Researcher: A phenylalanine on one helix of the target, a bacterial DUF2833 domain-containing protein, lies amid the site that our 92-residue minibinder is modelled to cover.

The target sequence is: MTLTYRSPTASDILHVAENMRQEDILEVAASHGHTPLQALAFAVTASDRSFAAMHDGSPVCIFGFSQHAEGIASVWLLGTDALVAPTFCRTFLREARRISDEWSATFGTIFNFVDVHAVTTRRWLGWLGFRESGVESAYGFAKTPFVRVTKTPCATP

The starting binder sequence is: SPKLFTPEEFEEVNKELAKAYKDFGLTKRQTFIAEFALGLIVSKPGLSDDEIVNKIVALEPEADEKFEKLARKVVAALRKKFGDYRYDYFAP

Predicted complex (target, then binder):
Amino acid sequence: MTLTYRSPTASDILHVAENMRQEDILEVAASHGHTPLQALAFAVTASDRSFAAMHDGSPVCIFGFSQHAEGIASVWLLGTDALVAPTFCRTFLREARRISDEWSATFGTIFNFVDVHAVTTRRWLGWLGFRESGVESAYGFAKTPFVRVTKTPCATP
Amino acid sequence: SPKLFTPEEFEEVNKELAKAYKDFGLTKRQTFIAEFALGLIVSKPGLSDDEIVNKIVALEPEADEKFEKLARKVVAALRKKFGDYRYDYFAP
Repeated sequence: MTLTYRSPTASDILHVAENMRQEDILEVAASHGHTPLQALAFAVTASDRSFAAMHDGSPVCIFGFSQHAEGIASVWLLGTDALVAPTFCRTFLREARRISDEWSATFGTIFNFVDVHAVTTRRWLGWLGFRESGVESAYGFAKTPFVRVTKTPCATP
Repeated sequence: SPKLFTPEEFEEVNKELAKAYKDFGLTKRQTFIAEFALGLIVSKPGLSDDEIVNKIVALEPEADEKFEKLARKVVAALRKKFGDYRYDYFAP
């Protein structure tokens, strides 16, 4: 199984918006008050770079980063249910680890905030080497708890 | 001077957009144009209408003159209505 990457097209963005997995739908509604399409539109327009991960001719997710200062960047991903398919999730996680290793080496600390109820997302981030470093009890639009997650290029001491 | 959306104001913007989409019978592609234009207007206030249209067109490989003309109309309308607003969007 192979992932390929490209700058996202309108068709890629619409496909992911229309097929977004429930954890991501709930997360962007809580954090930003966004519909799936708004979440993708605002994330892509705000990012330094964004990408569509392509599998079998379809985007399985849109993702990207923004550098906020020397040594620090935010990273994000919004995906379809294809990411949780048993036959595919291992491939996804291997590629996500490779890319997040590369981005942490490039930018230093990479981070995001994740809904505490996004249990699959939090499990993925743990496997990718992100650490949970605190809870913002009243985060974003809906003022609900989100977990701060960070990854650095160095292993823990 | 820029105005930051409160959550209540952003909900009103969403209602206005939904009404406009319905009243104009917008397709998914037209809705896409509107959402990207709004994001750029409220997040990157230094961009001109031409720059915003160029960024939207770059996302559509099949863009033609009709698509670009539509994008320009949508950008102008949203700039007129929401150009003084800012969304407090922090990077994901």

Each substitution is made in the binder and judged against the template, meaning the best design so far.

Modeller: The structures and binding effects, however plausible, are all computed rather than measured.

Researcher: What is the predicted effect of Ala91 to Val on binding?

Modeller: Decline. In the binder's tail, alanine has no steady partner, and valine only grazes target Tyr139. The binder shifts, and its second helix trades contacts, with Glu35 leaving target Gln38 and Phe36 leaving target Ile13. That shift may be the cost, and alanine stays.

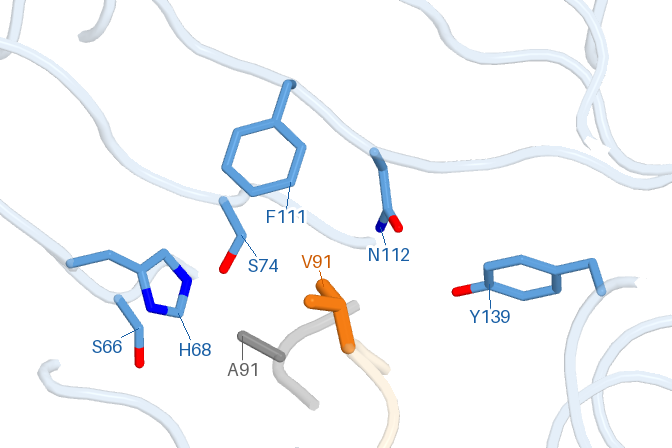
Ala91 to Val near target Phe111, Asn112 and Tyr139, with the old side chain gray, the new one orange and target residues blue. Here and below, any dashes link polar atoms that lie close in one sampled model; some don't hold up in repeat predictions, and the text doesn't count them.

Researcher: Is Lys44 to Asn predicted to improve on the template?

Modeller: No, they are roughly equal, and a tie leaves the template unchanged. Either side chain in this loop donates a hydrogen bond to the backbone of target Thr45, which suggests that the positive charge is dispensable.

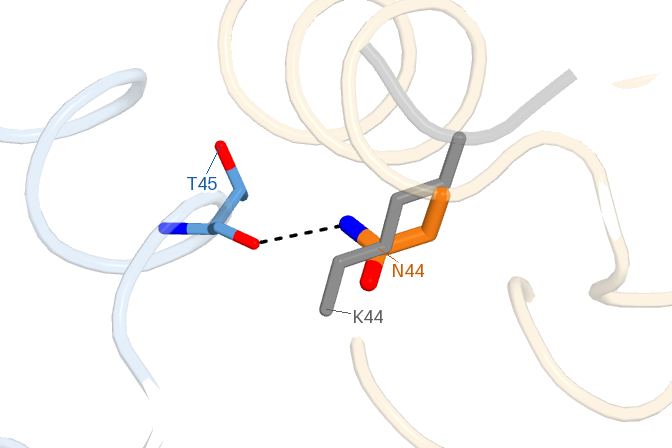
Lys44 to Asn beside target Thr45.

Researcher: Is binding lost with Tyr89 to His?

Modeller: No, it is predicted to be preserved. This tail tyrosine rests against target His32, His34, Phe42, Ala43 and Ala46 and hydrogen bonds to the Ala43 backbone. Histidine keeps no steady contact, so the contacts do not explain the tie.

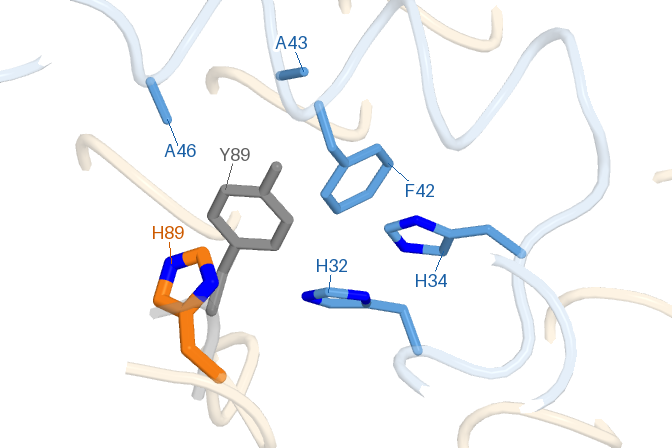
Tyr89 to His with target His32, His34, Phe42, Ala43 and Ala46.

Researcher: Does Pro7 to Val improve binding?

Modeller: No, the prediction is roughly neutral. Both small nonpolar residues lean on target Phe141 from the first helix. Contacts elsewhere come and go, with binder Arg29 gaining a hydrogen bond to target Ser11 and binder Val42 leaving target Phe42.

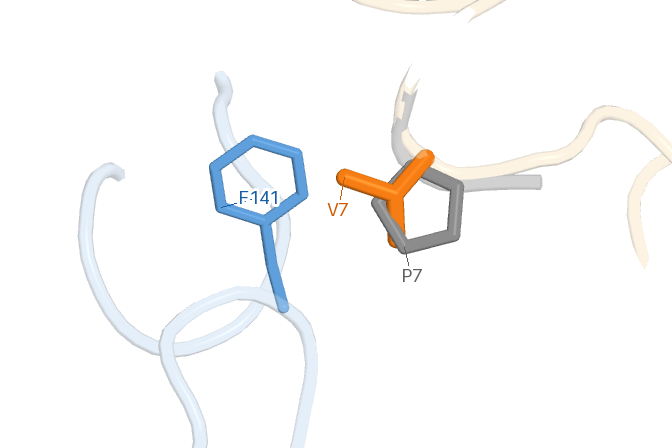
Pro7 to Val beside target Phe141.

Researcher: What change in binding is expected from Asn14 to His?

Modeller: None. Histidine keeps this first-helix position's hydrogen bond to target Gln38 and adds packing against that residue and target Phe42. Binder Tyr87, however, loses its hold on target His32 and His34, which may cancel the gain.

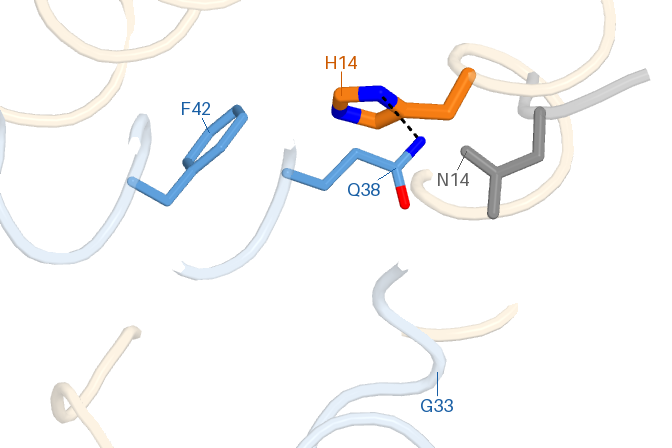
Asn14 to His with target Gly33, Gln38 and Phe42.

Researcher: Would Glu35 to Ile be an improvement on the template?

Modeller: No, it is a predicted setback. From the second helix, glutamate lies against target Leu37 and Gln38. Isoleucine meets target Phe42 instead, while binder Leu38 and Val42 lose that ring. The new hydrophobic contact may come at the expense of existing ones.

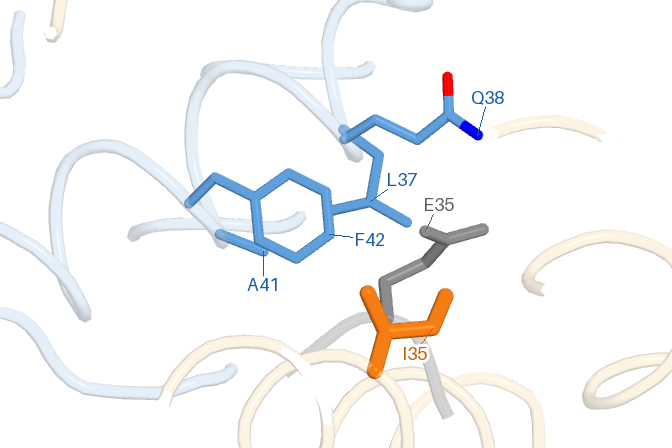
Glu35 to Ile among target Leu37, Gln38, Ala41 and Phe42.

Researcher: Does Pro92 to Asn cost any binding?

Modeller: No, modelled binding holds. The terminal proline only brushes target Trp76, Phe111 and Asn112, whereas asparagine hydrogen bonds to target Ser31, Asn112, Tyr139 and the Phe113 backbone. These bonds bring no clear advantage, perhaps because they replace bonds to water.

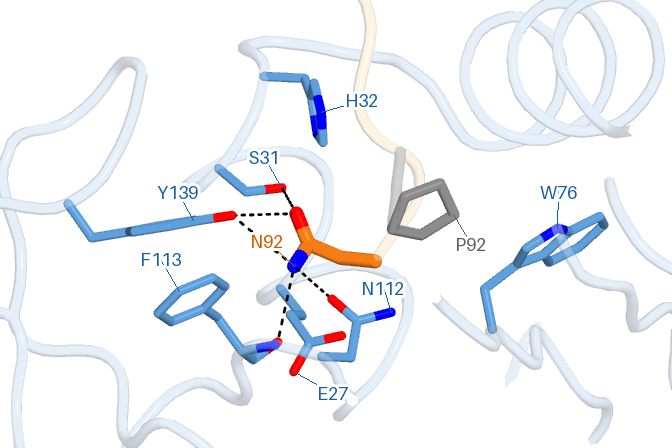
Pro92 to Asn near target Ser31, Asn112, Phe113 and Tyr139.

Researcher: Does Leu40 to Tyr strengthen binding?

Modeller: Yes, the predicted gain is large, and this becomes the template. Both residues sit against target Thr45 from the second helix. Binder Ser43 now reaches target Ala46, and the backbone of binder Ala91 bonds to target Asn112, though binder Tyr87 loses its bond to target His32. A broad ring with a polar tip may suit the partly polar threonine better, but the contacts hardly explain the size of the gain.

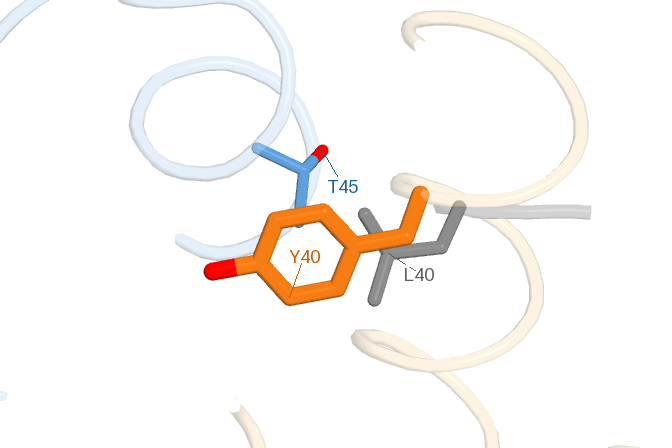
Leu40 to Tyr beside target Thr45.

Researcher: Briefly, what is the predicted consequence of Glu35 to Arg?

Modeller: A steep decline. Arginine exchanges target Leu37 and Gln38 for Ala41, and binder Pro7 and Phe10 lose contacts in the first helix. Like isoleucine, it gives up both the negative charge and the original packing, so either could be what matters. Glutamate stays.

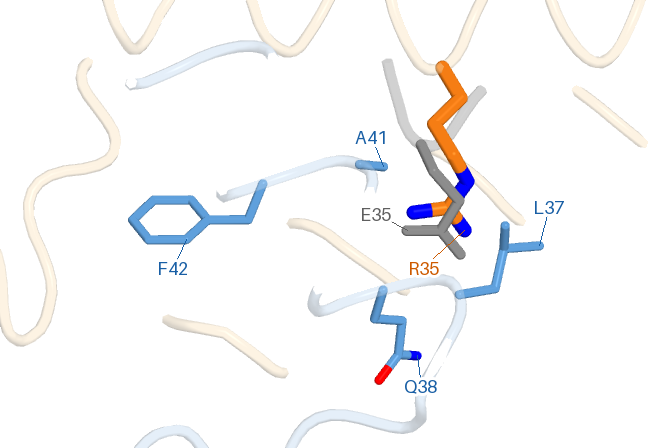
Glu35 to Arg among target Leu37, Gln38, Ala41 and Phe42.

Researcher: Is Glu60 to Met expected to beat the template?

Modeller: No, it does worse. In the loop after the third helix, glutamate scarcely reaches target Ala10, while methionine settles against it. The added contact does not explain the decline, though a charged residue may be better suited to a position near water.

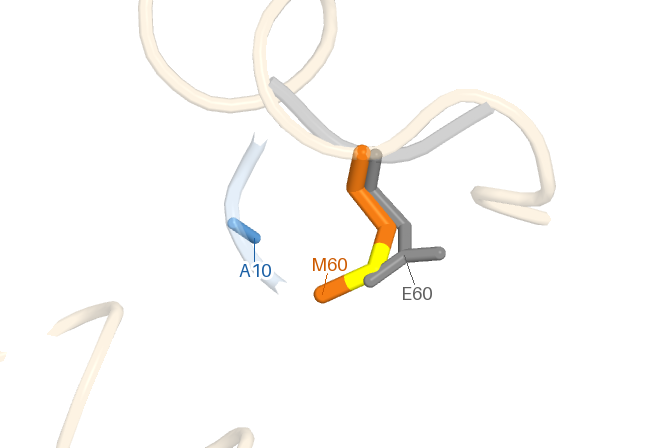
Glu60 to Met beside target Ala10.

Researcher: Is binding lost when one step combines Phe10 to Gln and Phe90 to Leu?

Modeller: No, predicted binding improves, and both substitutions join Tyr40 in the template. In the first helix, position 10 moves from target His34, Gln38 and Phe42 to Phe141. In the tail, Leu90 keeps the backbone hydrogen bond to target His32 and the nonpolar contact with target Phe111 and Phe113, but lets go of target His68. Neither substitution appears alone, so the credit cannot be divided.

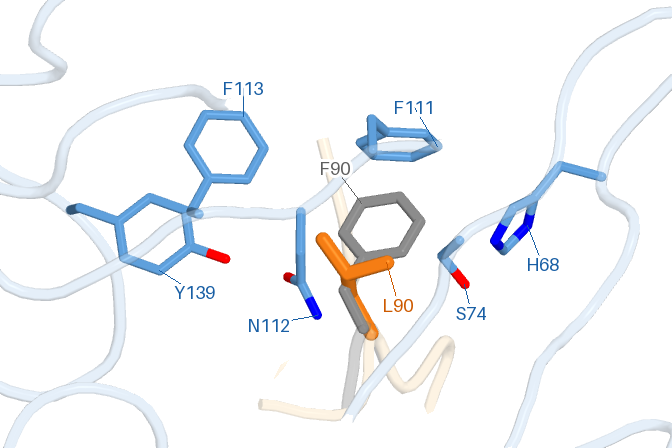
Phe90 to Leu near target His68, Phe111 and Phe113.

Researcher: Does Leu4 to Pro help binding?

Modeller: No, it is computed to be about neutral. In the opening loop, leucine touches target Gly140, and proline adds target Phe141. Binder Arg29 gains a hydrogen bond to target Ser11, while binder Leu59 loses its packing with target Ala10, so the changes may balance.

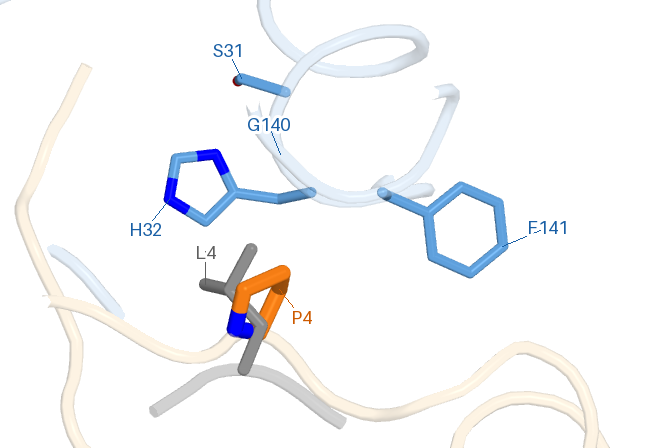
Leu4 to Pro near target Gly140 and Phe141.

Researcher: What verdict describes the predicted effect of Gly39 to Ala?

Modeller: Improvement. Glycine in the second helix only skims target Phe42 and Thr45, whereas alanine nestles against both and target Ala41. Nearby contacts adjust, with binder Lys44 now resting on Thr45 of the target instead of hydrogen bonding to it. The methyl group probably fills a small gap, and may also steady the helix. Ala39 enters the template.

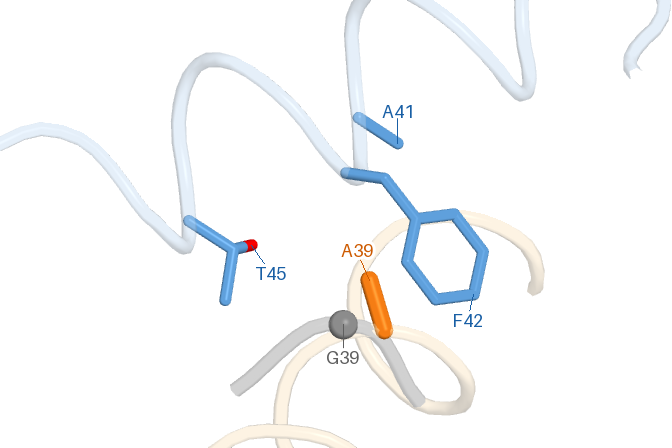
Gly39 to Ala with target Ala41, Phe42 and Thr45.

Researcher: Is Pro92 to Ile predicted to improve on that template?

Modeller: No, it comes out about level. The terminal proline now lies against target Ala43 and Leu78, while isoleucine reaches target Glu27, His32, Phe113, Tyr139 and Phe146. As with asparagine, the new contacts bring no clear benefit, possibly because the chain end is mobile.

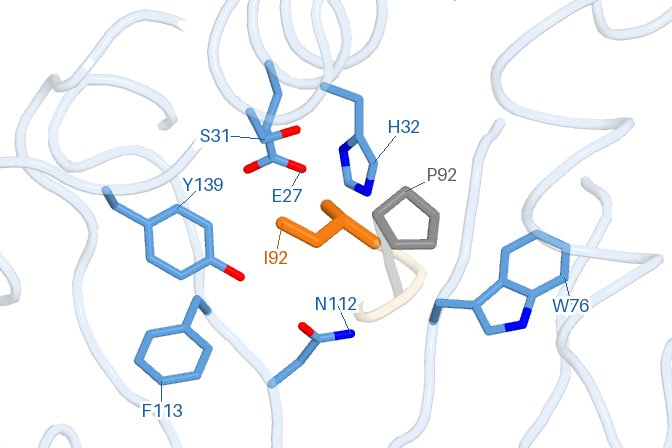
Pro92 to Ile near target Glu27, His32, Phe113 and Tyr139.

Researcher: Is binding lost with Val42 to Arg together with Tyr87 to Gln?

Modeller: Yes, predicted binding falls sharply. Arginine in the second helix still touches target Phe42, but glutamine in the tail gives up the tyrosine's hydrogen bond to target His34 and its packing with target His34 and Phe42. The binder shifts, and its Leu38 also leaves that phenylalanine. Polar replacements probably cover the ring poorly, although this step cannot assign the blame to either substitution.

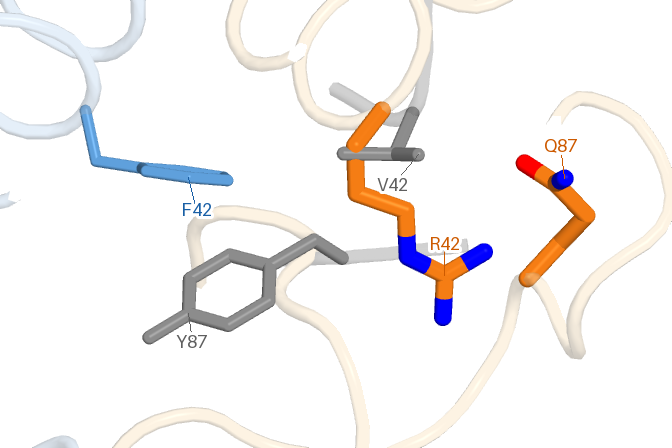
Val42 to Arg and Tyr87 to Gln around target Phe42, with the old binder laid onto the new pose.

Researcher: Does Phe5 to Val improve binding?

Modeller: No, it makes modelled binding far worse. Phenylalanine reaches from the opening loop to target Phe42, while valine finds no steady partner, and binder Leu4 loses target Gly140. Valine seems too short to replace the contact between aromatic rings, so Phe5 stays.

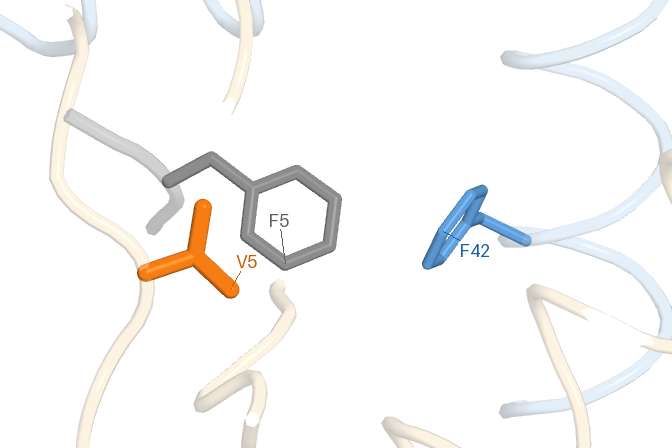
Phe5 to Val beside target Phe42.

Researcher: What binding change is predicted for Thr31 to Ser with Pro92 to Ile?

Modeller: None. In the second helix, threonine and serine alike make only glancing contact with target Leu14 and Leu37. Isoleucine again trades target Ala43 and Leu78 for a patch including target His32 and Tyr139, consistent with its neutral result alone.

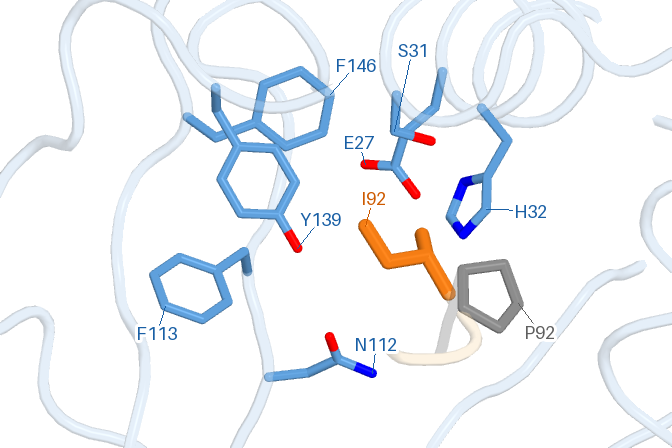
Pro92 to Ile with target Glu27, His32, Tyr139 and Phe146.

Researcher: Would Phe32 to Ile improve on the template?

Modeller: No, the predictions are roughly equal. Isoleucine keeps this second-helix position against target Ala10 and Leu14 and adds target Ile13. That aliphatic patch appears to accept a bulky hydrophobic side chain with or without a ring.

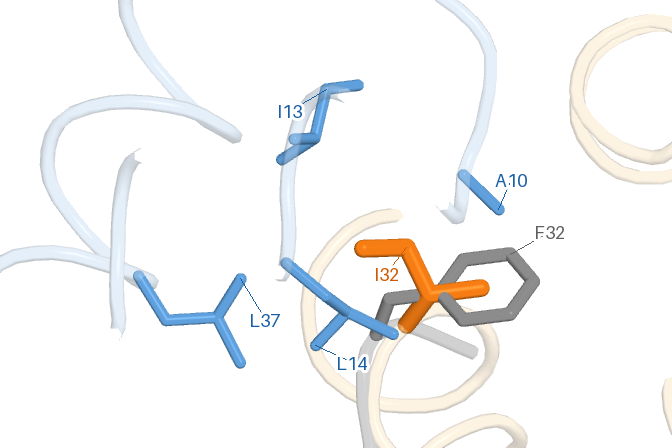
Phe32 to Ile among target Ala10, Ile13, Leu14 and Leu37.

Researcher: Which design is best overall?

Modeller: The one carrying Phe10 to Gln, Gly39 to Ala, Leu40 to Tyr and Phe90 to Leu. It is predicted to bind far better than the start, with a confidently modelled interface.

Its sequence is: SPKLFTPEEQEEVNKELAKAYKDFGLTKRQTFIAEFALAYIVSKPGLSDDEIVNKIVALEPEADEKFEKLARKVVAALRKKFGDYRYDYLAP

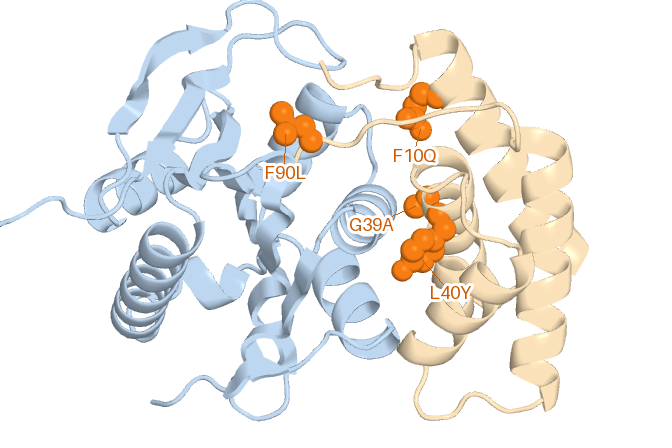
The whole final complex, with the target pale blue, the binder pale orange and side chains that differ from the start as orange spheres.

Researcher: What does this target want from a binder?

Modeller: The predictions favor a largely nonpolar collar around target Phe42, made from binder Phe5, Leu38, Ala39, Val42, Tyr87 and Tyr89, though the last tolerates histidine. Along the binder's second helix, they favor alanine over glycine at 39, tyrosine at 40 against target Thr45, and glutamate at 35 beside target Leu37. Phenylalanine or isoleucine serves at 32. Binder Gln10 and Leu90 are favored as a pair, touching target Phe141 and the target's Phe111 and Phe113 patch, respectively.

They argue against shortening binder Phe5 to valine, combining Arg42 with Gln87, or placing isoleucine or arginine at 35, methionine at 60 or valine at 91. Extra contacts at the binder's last residue earn no clear predicted gain, so the priority is a close fit along the target helix bearing Phe42 and Thr45.